The target was a protein from Actinomycetota annotated as ribosomal-protein-alanine acetyltransferase, or possibly one domain of it. Its site spanned helices, loops and short stretches of strand, with a nonpolar patch bordered by charged residues.

Target sequence: MPTPASLSTDKTVGVLLAPGCEEVEALAVVDALFRAGIHADLIAVFEDLRVVSSHGVSITCDLLLAQADLASYELLFLPGGMPGTMNLAANEQVCREIDRRAKAGLDLAAICAAPSILASRGHLRGRRATANPGFMEAIAEGGAHALEERVVIDGPFLTSRGAGTAFELGFAIVERFLGEKAAGAVREALVY

Starting minibinder, 63 residues: DLEEAAERIKAAFKIMEAAVEMFYDDGGDDDDEGREEKEKQFEKAMKKMLKNALAEFLEALKQ

Computed backbone of the complex, before any changes:
């Protein structure tokens, strides 16, 4: 990802991309962040910088997971997609960082199927959250208070539902980092 | 806690059911080469999730 011409903050976002990710969910969030002057890294979870999405889109990432310091990011973002979500859930390094952040109250965003990763690891117990309609029962079984709102924020967890809500998740992250005025400006720039 | 470990196994099965439905219901992935690799990755990831949940439950039984 190119760095924005003028950074609005030193806070950065790590976006975890595995084969079979949902490309619209990943890139809509990144687009909103870029327009806000927030730097984001695309992190390839496997050993190839090139990630092929669930719809066959080839994305060249910025660095490999093996090269990444996941703890350095203010927020980690888990895009959905299948098998992308399962590839994230199966990665030991990813899951260790998810657990560390959840215990420390550090920001995690997840969309579509990916909130189920948080739920399966016990992190959404007693939390308000959302997911893709097909995963609402799964997060509820994991102890979440599942809500059909397009973006749900509860403590360090930001969850959303799918490709159609991805920009709104991006706006929520912008608002969290830079405030409502910045999020509004990004929305206008995107003609949202 | 054995009760928490049992809950996580139930959650893991619910997640796998939803994941299978989403993966096979995505409709019209015509790239046979890409599809076979995605299926292998999907199966491997599901096996790992289930193995992890079971290992946690078995560890709780030892306590």
């Amino acid at each position: 990802m190119p760095t924005p011409a003028s950074l609005s903050t030193d806070k950065t976002v790590g976006v975890l991309l595995a084969p079979g990710c949902e490309e619209v969910e990943a890139l809509a969030v990144v687009d909103a962040l870029f327009r806000a002057g927030i730097h984001a890294d695309l992190i390839a979870v496997f050993e190839d910088l090139r990630v092929v999405s669930s719809h066959g889109v080839s994305i060249t990432c910025d660095l490999l997971l093996a090269q990444a310091d996941l703890a350095s990011y203010e927020l980690l973002f888990l895009p959905g997609g299948m098998p992308g979500t399962m590839n994230l859930a199966a990665n030991e390094q990813v899951c260790r960082e998810i657990d560390r952040r959840a215990k420390a109250g550090l920001d995690l965003a997840a969309i579509c199927a990916a909130p189920s990763i948080l739920a399966s690891r016990g992190h959404l117990r007693g939390r308000r959250a959302t997911a893709n309609p097909g995963f609402m029962e799964a997060i509820a079984e994991g102890g979440a208070h599942a809500l059909e709102e397009r973006v749900v924020i509860d403590g360090p967890f930001l969850t959303s539902r799918g490709a159609g809500t991805a920009f709104e998740l991006g706006f929520a992250i912008v608002e969290r980092f830079l405030g409502e005025k910045a999020a509004g400006a990004v929305r206008e720039a995107l003609v949202y | 806690d054995l009760e928490e470990a049992a809950e996580r196994i139930k959650a893991a099965f619910k997640i796998m059911e939803a994941a299978v439905e989403m993966f096979y219901d995505d409709g019209g992935d015509d790239d046979d080469e890409g599809r076979e690799e995605k299926e292998k990755q999907f199966e491997k990831a599901m096996k790992k999730m289930l193995k992890n949940a079971l290992a946690e439950f078995l560890e709780a039984l030892k306590q």

All structures and effects described here were computed from a structural model and, though plausible, have not been verified by measurement.

At the start, A19, M22 and F23 on binder helix 1 and F42, A45 and M49 on helix 2 covered the patch formed by target M82, P83, M86 and F135. Binder E7 and K14 formed salt bridges with target R125 and E137, respectively. Each step was built on, and compared with, the best design so far, called the current lead.

## Step 1: I15P and F23Y

The replacements I15P and F23Y, both in helix 1, were predicted to weaken binding greatly. Binder I15 had rested against target S116 and S120, and F23 against target M82 and P83; afterward, the binder could not be placed reliably. Proline lacks the backbone NH needed for helical hydrogen bonding, making it the likelier cause, although the tyrosine may have contributed. Neither was kept.

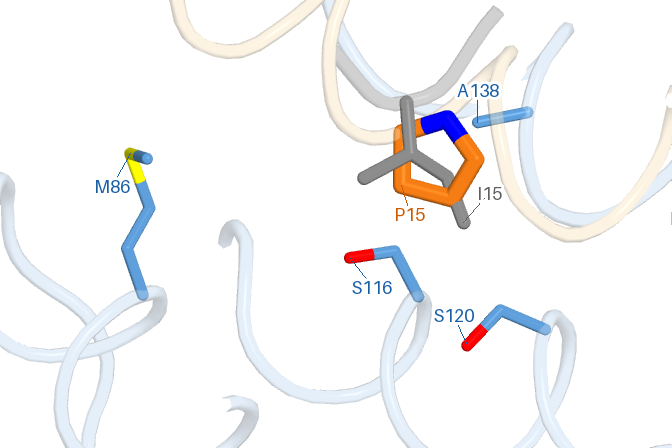
Binder I15P near target M86, S116, S120 and A138, with the old side chain gray, the new one orange and target residues blue. Here and below, any dashes link polar atoms that lie close in one sampled model; the text goes by what most predictions agree on, which may be fewer bonds.

## Step 2: M16A and G34F

Combining M16A in helix 1 with G34F in helix 2 was computed to be favorable. Binder position 16 had no persistent target contact before or after. G34 had none either, but the new phenylalanine lay against target H55 and G56. That added surface plausibly explained the gain, perhaps helped by removing a flexible glycine from a helix, though the replacements were not tested separately. Both entered the current lead.

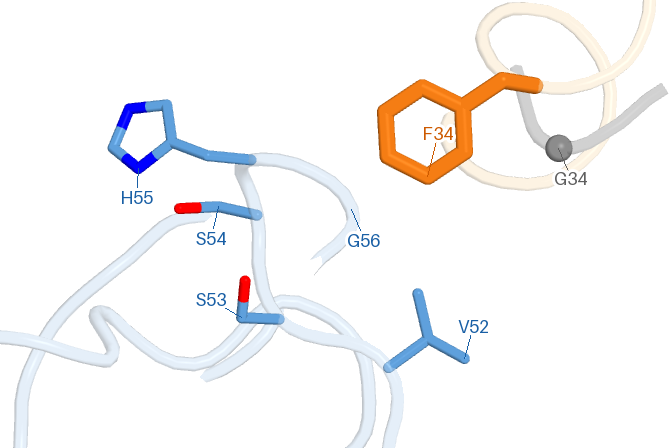
Binder G34F beside the target segment from V52 to G56.

## Step 3: A55K

With A55K in helix 2, predicted binding was essentially unchanged. Neither alanine nor lysine engaged the target consistently, so the added charge apparently had no partner there. A55 stayed.

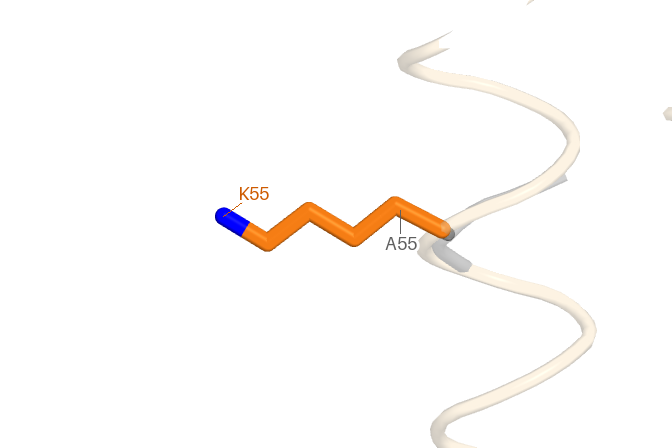
Binder A55K, with no target residue near enough to be drawn.

## Step 4: R8Y and A19L

Predicted affinity decreased sharply with R8Y and A19L in helix 1. Binder R8 had leaned on target R121 and hydrogen-bonded to its backbone, whereas tyrosine only grazed that region. Binder L19 kept alanine's contacts with target M82 and M86 and also reached F135, but binder F23 and F42 both lost contact with target M82. The larger leucine may have held its neighbors away from the patch. The pair was discarded.

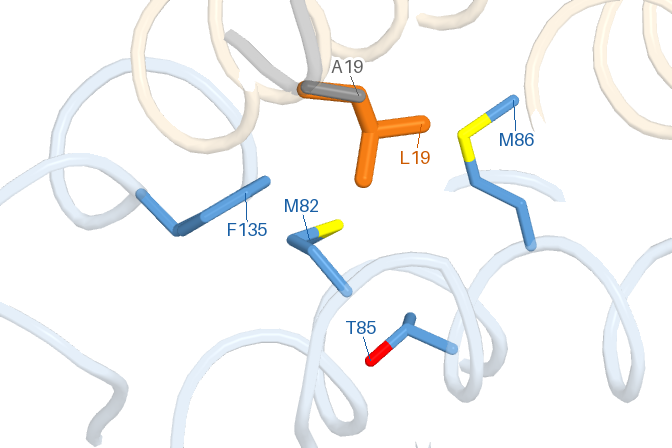
Binder A19L among target M82, T85, M86 and F135.

## Step 5: R8Y

On its own, R8Y had a negative predicted effect and was not retained. The hydrogen bond to the target R121 backbone disappeared, and the tyrosine merely brushed target G122. Relieving the repulsion between two nearby arginines evidently did not compensate. Because the decline was smaller than in step 4, A19L probably accounted for the additional penalty there.

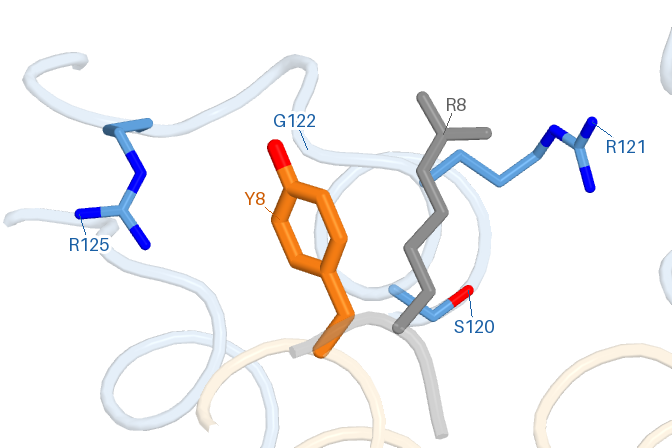
Binder R8Y near target S120, R121, G122 and R125.

## Step 6: A19V and Q41M

A19V in helix 1 with Q41M in helix 2 was computed to be highly unfavorable. Binder A19 had sat against target M82 and M86, and Q41 against target P19, but the variant had no dependable bound arrangement. Valine branches close to the backbone, adding bulk and suiting a helix less well than alanine. This suggested trouble at position 19, although the step alone could not clear Q41M. The current lead stood.

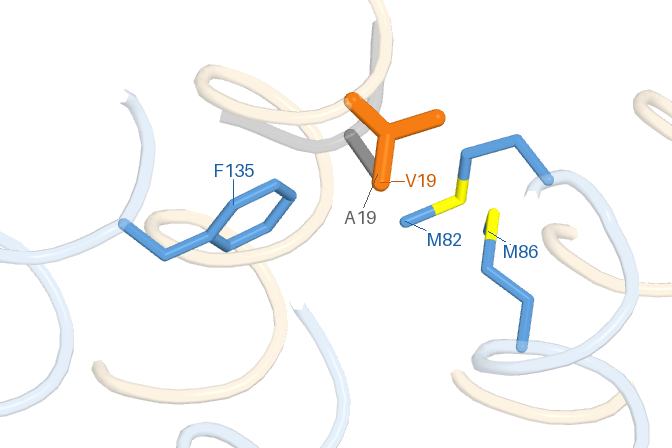
Binder A19V with target M82, M86 and F135.

## Step 7: M46A and N52K

The helix 2 replacements M46A and N52K left predicted affinity about the same. Binder position 46 still touched target M86. Where binder N52 had only skimmed target A90 and E92, lysine settled against both and C95, but brought its positive charge near target R121. Elsewhere, binder K14 gained a salt bridge with target E141, while binder R8 lost its hydrogen bond. Gains and losses may have canceled, and neither replacement was adopted.

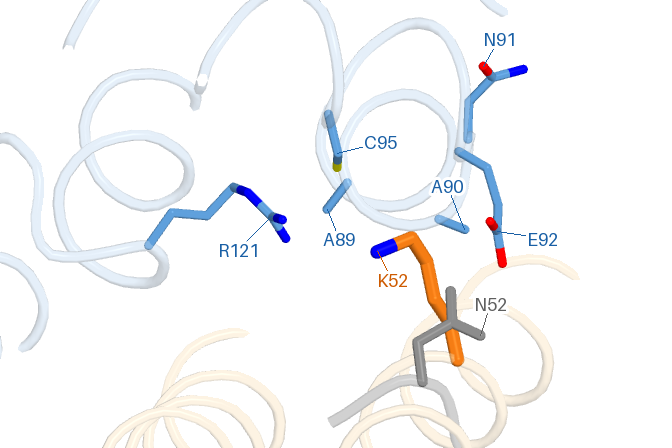
Binder N52K near target A90, E92, C95 and R121.

## Step 8: R8V and A45H

Predicted binding was greatly reduced by R8V in helix 1 together with A45H in helix 2. Binder R8 had bonded to the target R121 backbone, and A45 had fitted against target M86 and N87. No trustworthy complex emerged afterward. Valine cannot form a side-chain hydrogen bond, and histidine may have been too large for alanine's space, so either could have been responsible. Both were dropped.

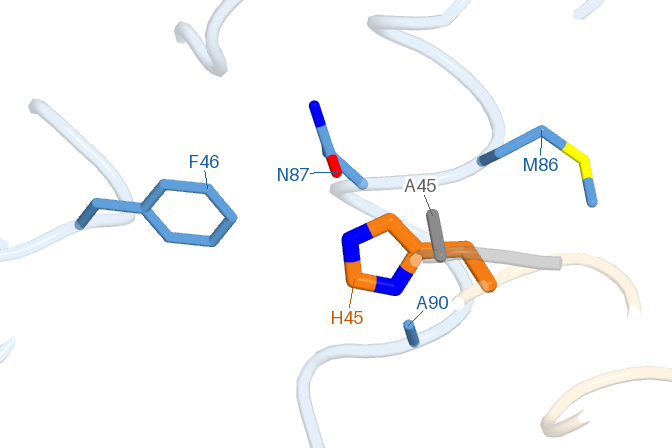
Binder A45H beside target F46, M86, N87 and A90.

## Step 9: A19M and M22W

For A19M and M22W, a turn apart on helix 1, the predicted effect was strongly negative. Binder M19 added target F135 to its contacts, as leucine had. Binder W22 retained target M82 and F135 but lost N132, and binder A11 parted from target S120. Enlarging both side chains probably crowded the patch, though their individual shares were unresolved. The current lead kept A19 and M22.

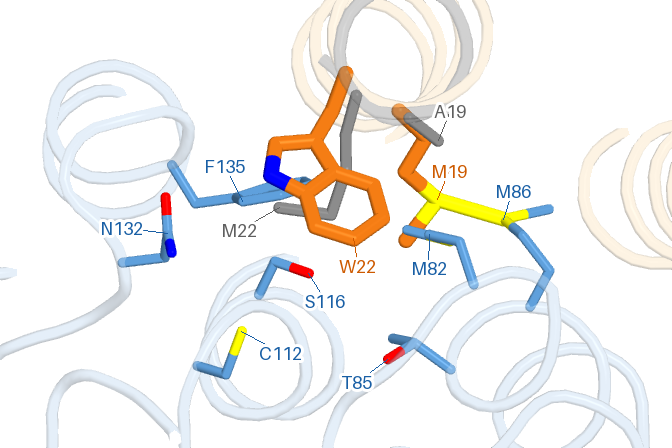
Binder M22W and A19M among target M82, M86, N132 and F135.

## Step 10: F42W

F42W in helix 2 was computed to be roughly neutral. Tryptophan preserved the contacts with target M82 and P83 but not M86. Binder R8 and K14 gained salt bridges with target D99 and E141, while other contacts lapsed, including that of binder M22 with target N132. The position seemed to tolerate a larger ring without benefiting, and F42 remained.

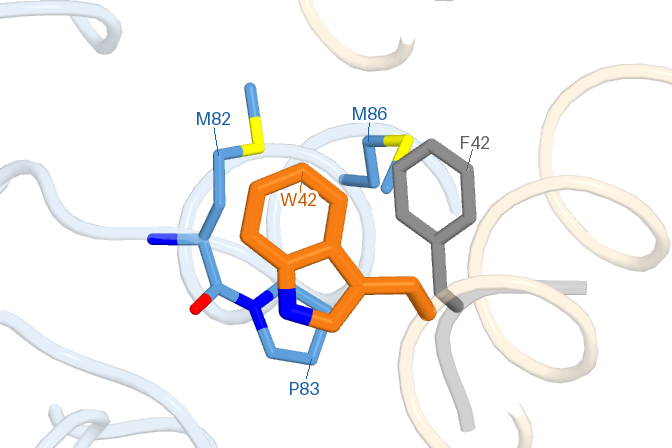
Binder F42W next to target M82, P83 and M86.

## Step 11: A19T and A45S

Introducing A19T in helix 1 and A45S in helix 2 was predicted to weaken binding severely. Binder T19 reached target F135 as well as M82 and M86, while binder S45 stayed against target M86 and hydrogen-bonded to N87. However, binder F42 lost target M82, and binder M49 lost target A89. Burying hydroxyl groups near methionines may have been costly, and extra bulk at position 19 was a suspect shared with leucine, valine and methionine. Neither replacement went forward.

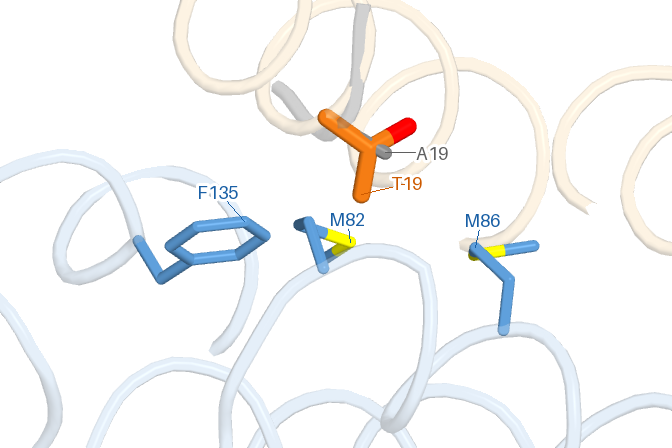
Binder A19T near target M82, M86 and F135.

## Step 12: K10R and Q41M

Predicted binding was about unchanged after K10R in helix 1 and Q41M in helix 2, so both were set aside. Arginine turned a glancing contact with target E141 into a salt bridge, and methionine touched target P83 in addition to P19. These extra contacts did not explain the flat result. The tolerance of Q41M here did, however, point toward A19V as the problem in step 6.

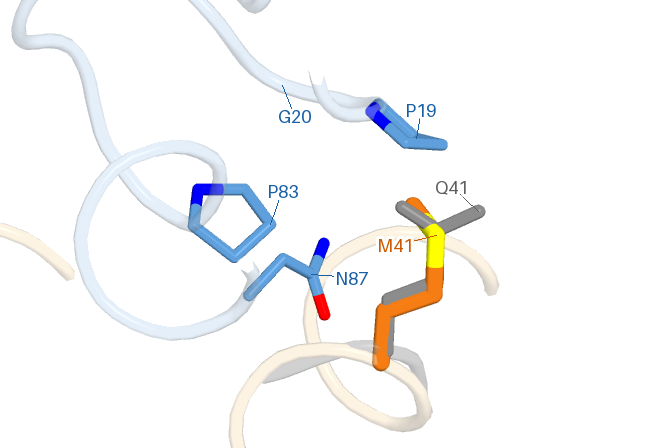
Binder Q41M with target P19, G20, P83 and N87.

## Step 13: E7S and K38I

With E7S in helix 1 and K38I in helix 2, predicted affinity decreased. The short, neutral serine gave up the salt bridge to target R125. Isoleucine still met target P83 but could not reproduce lysine's hydrogen bond to the target S54 backbone. Either lost polar interaction could have mattered, and the current lead was retained.

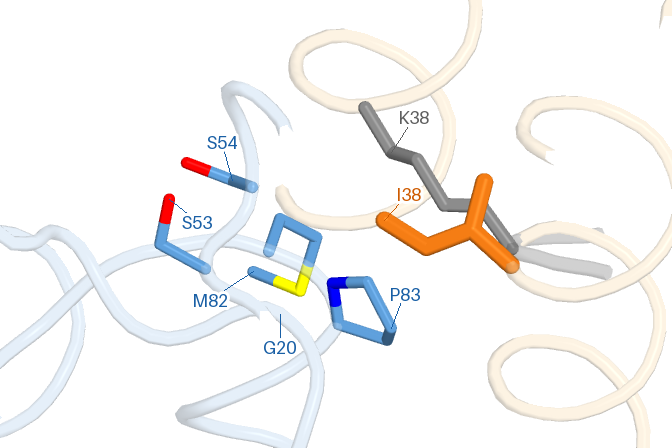
Binder K38I near target S53, S54, M82 and P83.

## Step 14: R8N and M46V

Predicted binding was improved by R8N in helix 1 with M46V in helix 2. Asparagine stayed against target R121 and hydrogen-bonded to target R125. Unlike tyrosine, it thus removed the like-charge pairing while still providing a polar link, a plausible source of the gain. Valine maintained contact with target M86, although binder M49 lost its own contact with that residue. Neither replacement could be credited alone, and both joined the current lead.

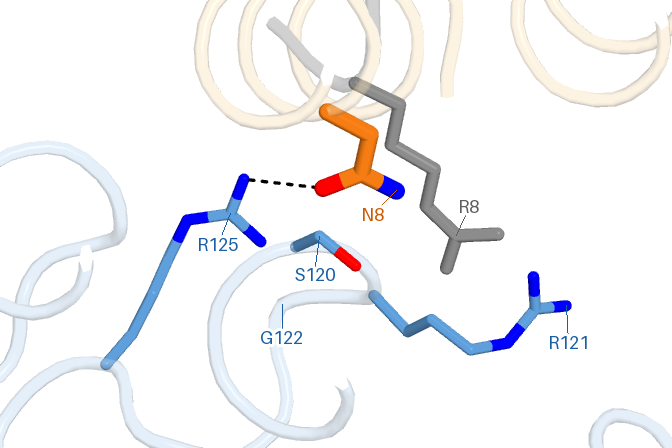
Binder R8N beside target S120, R121, G122 and R125.

## Step 15: M49F

The single replacement M49F in helix 2 was predicted to strengthen binding. Methionine had touched target A89 and A90, whereas phenylalanine spanned target M86, A89 and S120. Binder N52 also gained a hydrogen bond to target E92, while binder F42 lost contact with target M86. The broad, rigid ring probably filled this space better than a flexible chain, and it was kept.

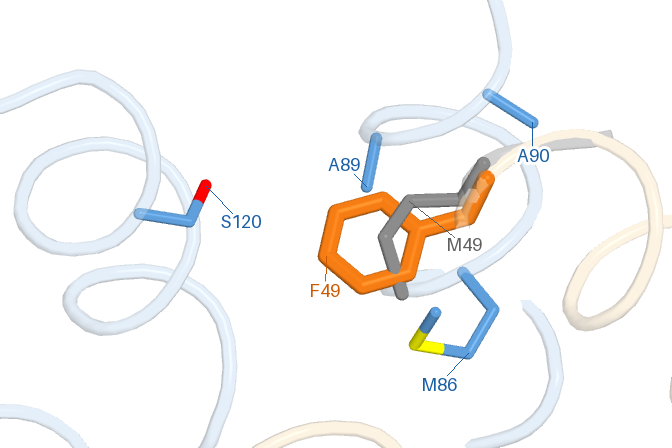
Binder M49F among target M86, A89, A90 and S120.

## The resulting design

The best design carried R8N, M16A, G34F, M46V and M49F. It was computed to be far more favorable than the start, and its interface was modelled with confidence.

Final sequence: DLEEAAENIKAAFKIAEAAVEMFYDDGGDDDDEFREEKEKQFEKAVKKFLKNALAEFLEALKQ

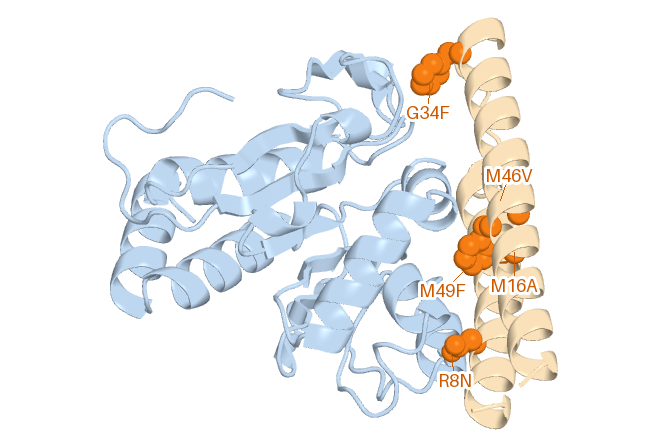
The whole final complex, with the target pale blue, the binder pale orange and side chains that differ from the start as orange spheres.

## What this target wanted from a binder

The predictions favored a close-fitting nonpolar face over target M82, P83, M86 and F135, supplied by binder I15, A18, A19, M22, F23, F42, A45, V46 and F49. Phenylalanine at binder position 49 had the most direct support. Phenylalanine at 34, reaching target H55 and G56, belonged to a favorable pair, and position 42 accepted either aromatic ring tried.

Around that face, the predictions favored polar partners: an acidic side chain at binder position 7 and a neutral hydrogen-bonding one at 8 for target R125, and lysine at 38 for the target S54 backbone. Extra contacts alone did not guarantee a predicted gain.

The predictions argued against tyrosine at binder position 8 and, on evidence from paired replacements, against proline at 15 and anything larger than alanine at 45 or, most consistently, at 19.